Researcher: The target is small nuclear ribonucleoprotein E: MATRSLIFRYLQNKTRVCVWLYDNPDLRMEGQILGFDEFMNLTLDEVVEVSVKKGTRTELGRLLLKGDNITLITALPA

The starting minibinder is: SPFEFFTPLVLVPGPSPETGEEAPQVEFYAGARGEGEEAEREYARRLAEKIEAVKRILPYLSPEARKALLDKLEEIAQ

In silico complex, binder last:
Amino acid sequence: MATRSLIFRYLQNKTRVCVWLYDNPDLRMEGQILGFDEFMNLTLDEVVEVSVKKGTRTELGRLLLKGDNITLITALPA
Amino acid sequence: SPFEFFTPLVLVPGPSPETGEEAPQVEFYAGARGEGEEAEREYARRLAEKIEAVKRILPYLSPEARKALLDKLEEIAQ
Repeated sequence: MATRSLIFRYLQNKTRVCVWLYDNPDLRMEGQILGFDEFMNLTLDEVVEVSVKKGTRTELGRLLLKGDNITLITALPA
Repeated sequence: SPFEFFTPLVLVPGPSPETGEEAPQVEFYAGARGEGEEAEREYARRLAEKIEAVKRILPYLSPEARKALLDKLEEIAQ
């Protein structure tokens, strides 16, 4: 993994990201990346669970997302 | 474990991939493989599963993001 990769920059800048989950494209997790490992297990803080279809947002605090459950990570605007 | 997995993830910088008018930059994180035939088969299986999950989110993406993602998927299929 290159040291200049997008995920590494997100970690360094404490960028909030939107994470799309495996097999559930209507559910998103928004949060600040605190860390990740070689399996792309992500620790997120200030997490908000977003249901796009229902239009609901639920605050979940800090949690770990297993890499196997992650399909897409994208940056949120500051 | 005799092999390592690295969940392939697609990162899209910038605003939401659903509405962006510009083609996003897509990064794919291929996982490290362990040694041996079993490790190679497991890596191939997990990669295929992740690719299929990515294909399921394509309808939610802008035309520009969809094209960029599909181009990346085609590149890694080689």

Modeller: Every structure and binding effect here is computed rather than measured.

Researcher: Were the binder to carry P8I and V12Y, how would it fare against the starting design?

Modeller: Likely far better. On the binder's first strand, P8 has no stable contact, whereas I8 nestles against target M40, G67, I70 and I73. Binder V12 grazes target Y10, while Y12 rests on target L6. Isoleucine plausibly fills a hydrophobic patch and suits a strand better than proline, but the substitutions come together, so neither gets sole credit. This variant becomes the template, the design that further substitutions build on.

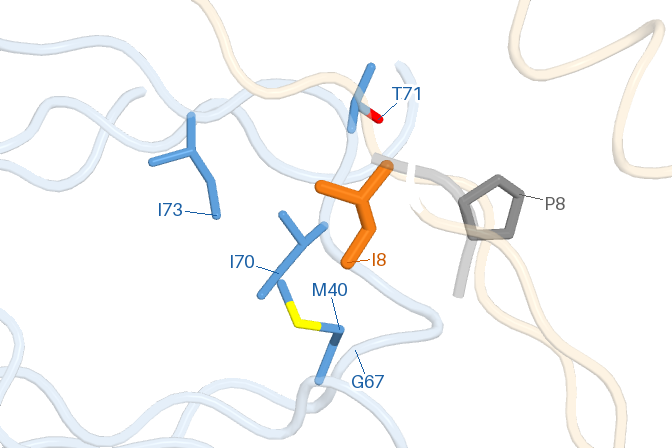
P8I beside target M40, G67, I70 and I73, with the old side chain gray, the new one orange and target residues blue. Each close-up shows one of several predicted models, with close polar atoms joined by dashes; a bond that most other predictions lack is treated as absent in the text.

Researcher: What happens to binding when the template carries V10I and R56T?

Modeller: It probably deteriorates sharply. On the first strand, I10 keeps valine's contacts with target L6, Y10 and I73 and adds I7. On the binder's helix, T56 gives up arginine's salt bridge to target D23 and its contact with P25. Either crowding or the lost charge pair could be responsible.

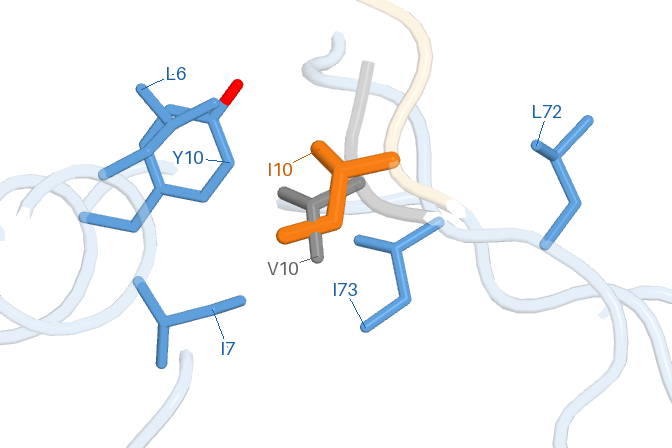
V10I among target L6, I7, Y10 and I73.

Researcher: Would I8Y with Y29V be expected to raise or lower binding?

Modeller: Lower it, most likely. Binder Y8 keeps target M40 but trades G67, I70 and I73 for R4 and I7, suggesting the ring is too large for isoleucine's niche. On the binder's second strand, V29 loses tyrosine's hydrogen bonds to target S5 and the I7 backbone, along with its packing against I7 and M40.

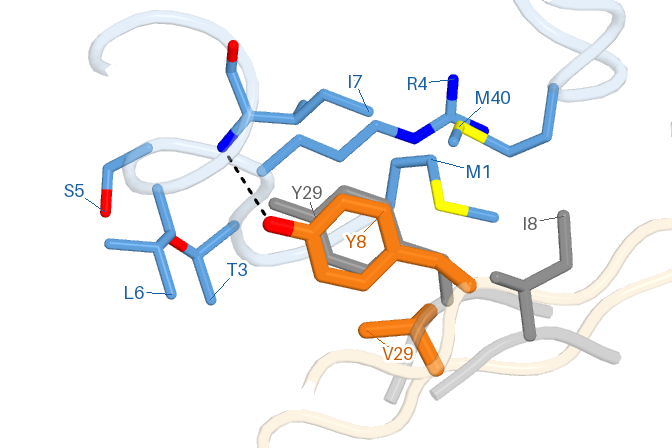
I8Y and Y29V near target R4, S5, I7 and M40.

Researcher: True or false: R33E would boost affinity.

Modeller: False; predicted affinity goes down. R33, on the binder's second strand, lies against target F39, while glutamate finds no lasting partner. Arginine's long, positive side chain probably suits an aromatic ring better than a carboxylate does.

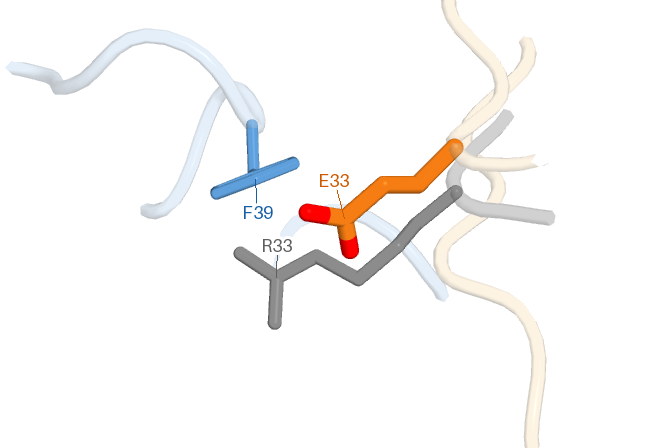
R33E beside target F39.

Researcher: Claim: the E22L variant and the template bind about equally. True or false?

Modeller: False; the variant is predicted to bind worse. E22, in a binder loop, only brushes target R9, and leucine makes no stable contact. Binder L11 also loses backbone hydrogen bonds to target Y10 and T74. A weak charge attraction may be lost, but the local contacts explain little.

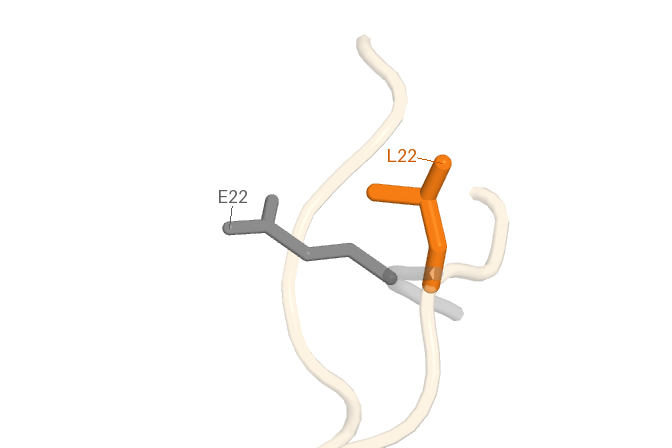
E22L, with the old binder laid onto the new pose and no target residue close enough to draw.

Researcher: Do Y12R and E18A give better affinity than the template has?

Modeller: No, much poorer predicted affinity. Binder position 12 touches target L6 either way, and loop position 18 has no lasting contact before or after. Elsewhere, binder V10 and L11 lose contacts with target Y10. The first strand may sit less well, though the substituted residues' own contacts don't explain so large a drop.

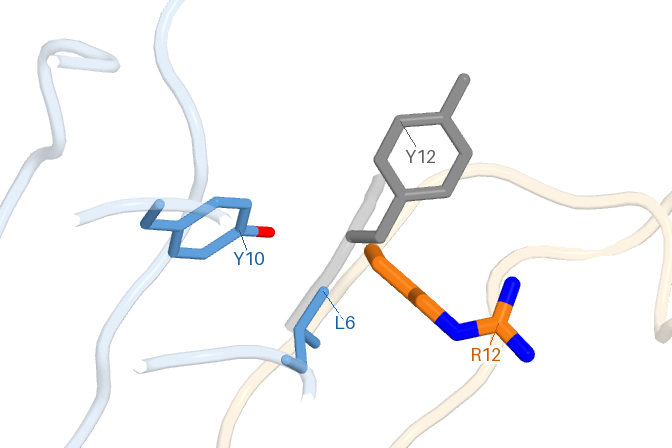
Y12R beside target L6 and Y10.

Researcher: Were the binder to carry R46M, how would it fare?

Modeller: Likely on par with the template, which is kept. R46, on the binder's helix, only skims target D68, and methionine engages nothing consistently. In this template, the arginine seems to contribute little.

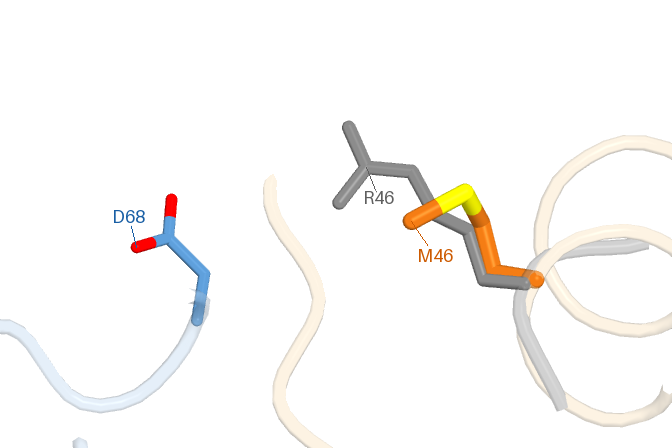
R46M near target D68.

Researcher: What happens to binding with F6A?

Modeller: It probably deteriorates. On the binder's first strand, F6 covers target F39, M40 and G67, whereas alanine scarcely reaches F39. This single substitution suggests that the patch needs a large hydrophobic side chain to bury it.

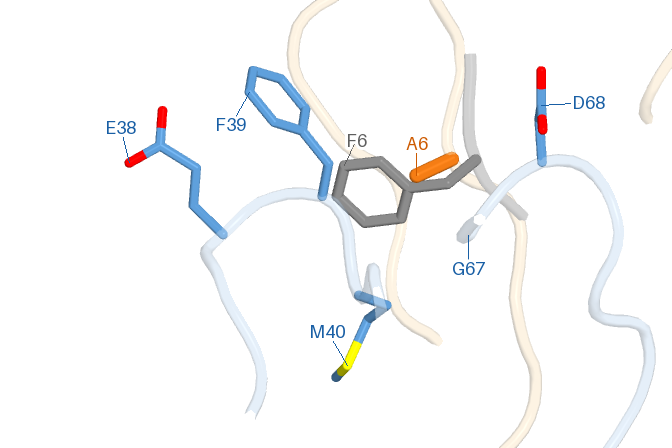
F6A beside target F39, M40 and G67.

Researcher: Would L11E with L61I raise or lower binding?

Modeller: Lower it greatly, most likely. Binder L11 pairs its backbone with target I73 and A75, hydrogen-bonds to Y10 and T74, and leans on T74. E11 keeps none of those bonds, and binder F6 leaves its patch. In a binder loop, I61 gains target W20 where leucine only grazed L72. I suspect the charge disrupts strand pairing, although L11E is not isolated here.

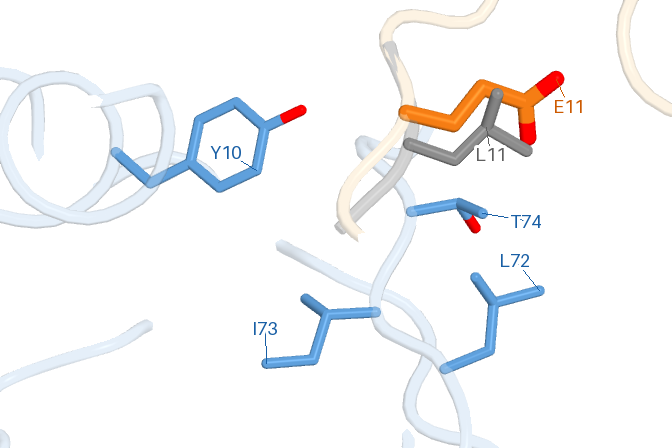
L11E near target Y10, L72, I73 and T74.

Researcher: True or false: L61F would boost affinity.

Modeller: True, predicted affinity goes up. Where leucine hardly reaches target L72, phenylalanine settles against both W20 and L72. The larger aromatic side chain plausibly spans this hydrophobic face of the target's sheet. Binder R46 and E49 also gain contacts with target Y22. The template now carries P8I, V12Y and L61F.

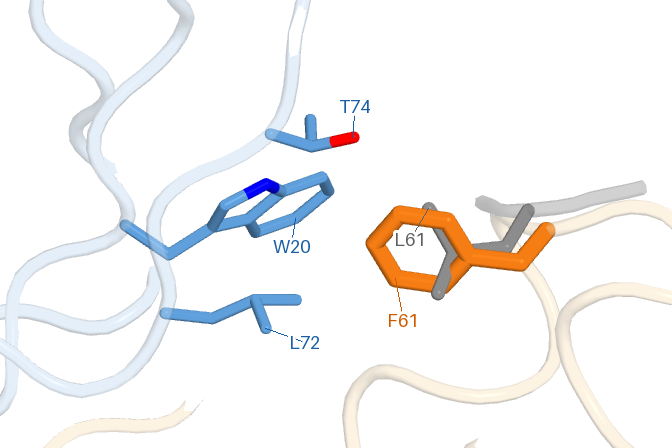
L61F beside target W20, L72 and T74.

Researcher: Claim: a variant with F5Q and F61Q binds about as well as this new template. True or false?

Modeller: False; it is predicted to bind far worse. Binder Q61 keeps only a glancing touch on target W20 and L72, while first-strand Q5 loses phenylalanine's faint contact with target G67 and D68. Losing the ring at 61 looks the likelier cause, but both may contribute.

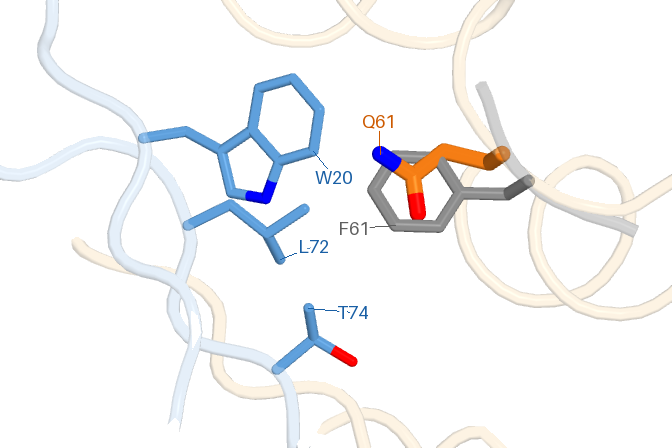
F61Q beside target W20, L72 and T74.

Researcher: Does L11F give better affinity than the template has?

Modeller: No, poorer affinity is expected. Binder F11 retains leucine's backbone hydrogen bonds and its packing against target T74, and even adds backbone pairing with target A75. The contacts don't account for this loss.

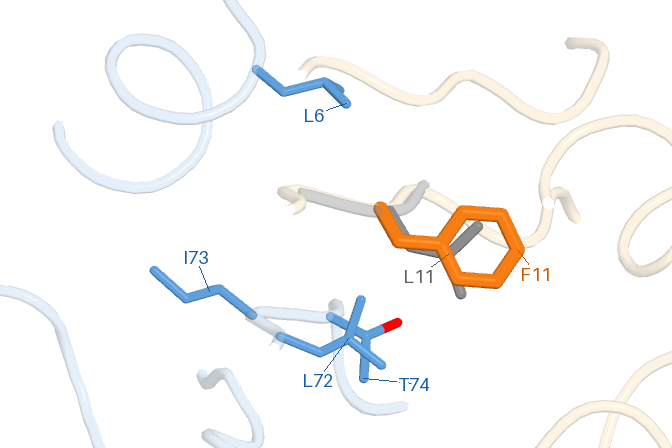
L11F near target L6, L72, I73 and T74.

Researcher: Were the binder to carry F6N and Y12Q, how would it fare?

Modeller: Likely worse than the template. Binder N6 hydrogen-bonds to the backbone of target F39 and D68 but lets go of M40. Binder Q12 keeps target L6 and adds a hydrogen bond to Y10. Polar groups must shed water to form such bonds, so these may not repay the loss of the aromatic rings.

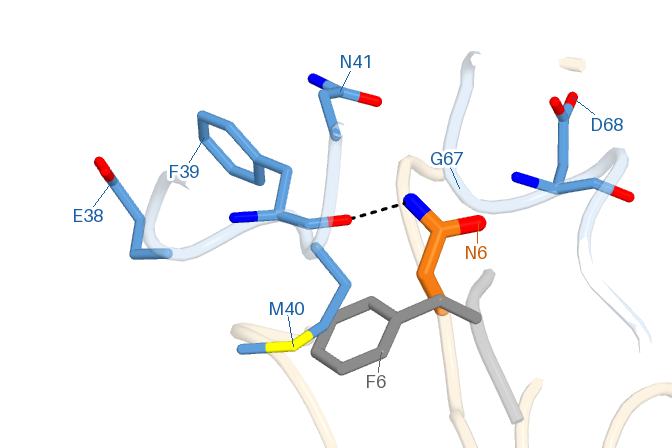
F6N among target F39, M40, G67 and D68.

Researcher: What happens to binding with I57M?

Modeller: It probably stays level, so the template keeps I57. Both side chains reach from the binder's helix to target W20 and L72, and methionine adds T71. Either hydrophobic shape appears adequate here.

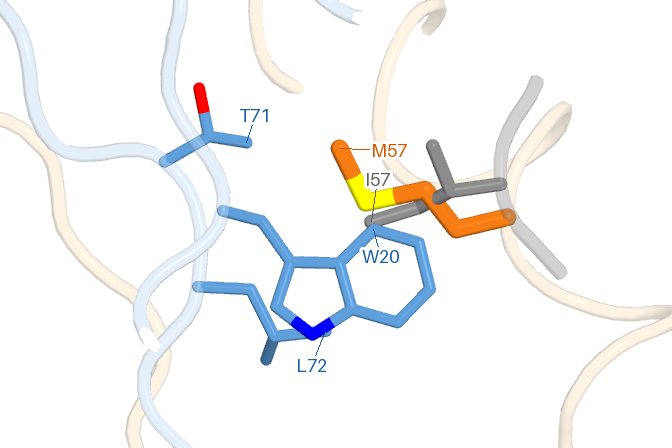
I57M beside target W20, T71 and L72.

Researcher: Would F6N with E49I be expected to raise or lower binding?

Modeller: Lower it substantially, most likely. Binder N6 hydrogen-bonds to target N41 and the backbone of F39 and D68, but loses phenylalanine's packing against F39. On the binder's helix, I49 still touches target Y22 without glutamate's hydrogen bond. Both F6N variants also lose pairing between binder L9 and target T71, which hints at a shared cost without isolating it.

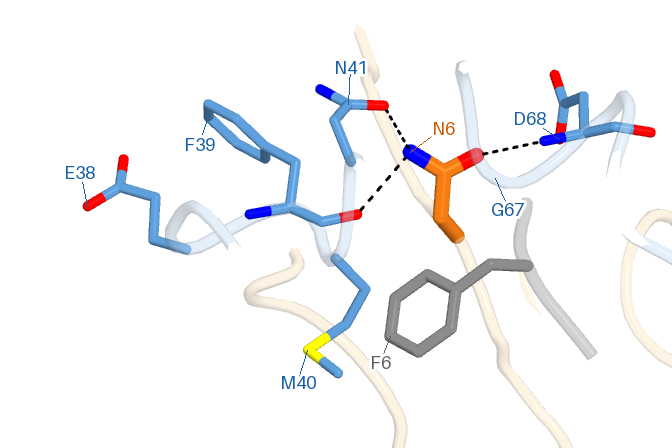
F6N among target F39, M40, N41 and D68.

Researcher: True or false: Q25K with K50L would boost affinity.

Modeller: False; modelled affinity stays level, and the template stands. On the binder's second strand, Q25 only brushes target L6 and R9; lysine rests on L6 but brings a like charge near R9. On the helix, binder L50 keeps target Y22 but loses lysine's hydrogen bonds to the D68 and I70 backbone. These effects may cancel, or each may be small.

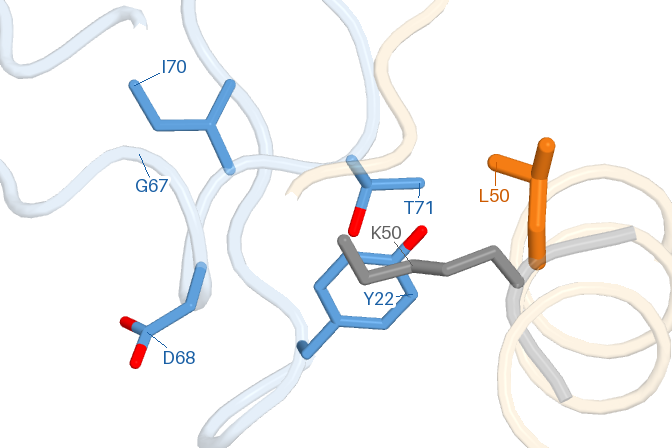
K50L near target Y22, D68 and I70.

Researcher: Claim: a variant with T7F and L9N binds about as well as the template. True or false?

Modeller: False; its computed binding is far worse, and the binder shifts on the target. Binder L9 pairs its backbone with target T71 and I73, whereas N9 bonds to the backbone of G67 and I70. Binder T7 only skims target I70 and T71, but F7 lies on target F39, M40 and D68, while binder F6 loses its patch. The first strand appears to slip out of register.

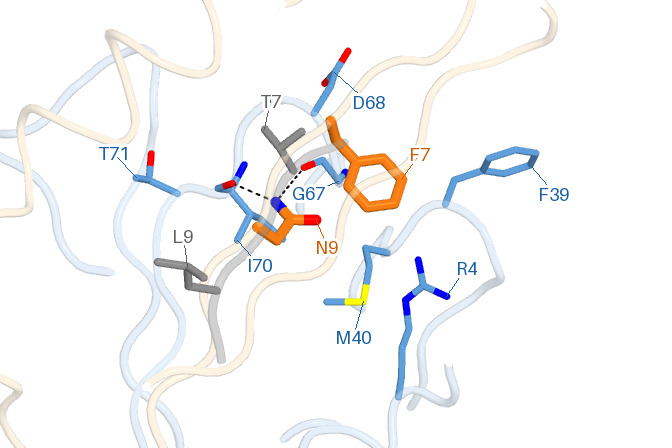
L9N and T7F near target F39, M40, G67, D68 and I70.

Researcher: Which design is best overall?

Modeller: The one carrying P8I, V12Y and L61F, predicted to bind far better than the start, with a confidently modelled interface: SPFEFFTILVLYPGPSPETGEEAPQVEFYAGARGEGEEAEREYARRLAEKIEAVKRILPYFSPEARKALLDKLEEIAQ

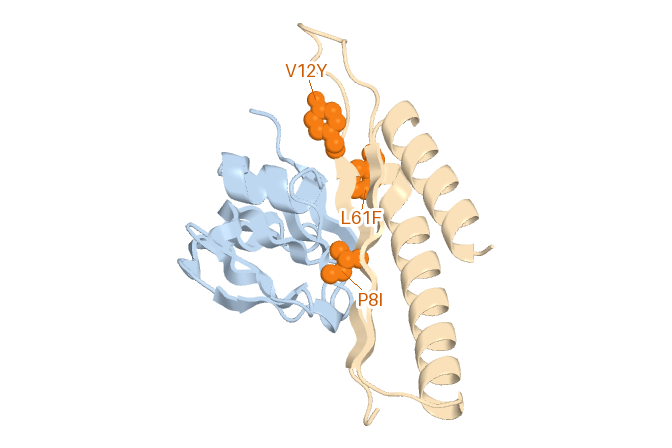
The final complex, with the target pale blue, the binder pale orange and side chains that differ from the start as orange spheres.

Researcher: What does this target want from a binder?

Modeller: The predictions favor a strand paired through binder L9 and L11 with target T71 and I73, flanked by well-fitted hydrophobic side chains. That means an aromatic at binder position 6 over target F39 and M40, isoleucine at 8 against target M40, I70 and I73, and valine at 10 and tyrosine at 12 by target L6. On the second strand, they favor binder Y29 for packing and hydrogen bonding, and R33 beside target F39.

At target W20 and L72, they favor phenylalanine at binder position 61 and either isoleucine or methionine at 57. Binder positions 46 and 50 look more tolerant in the variants tried.

They disfavor shrinking the aromatic anchors or making them polar, putting polar or charged residues at 9 and 11, and adding bulk where the strand already fits, although several of these lessons rest on paired substitutions. Extra hydrogen bonds alone do not promise better predicted binding, especially when hydrophobic packing or strand pairing is lost.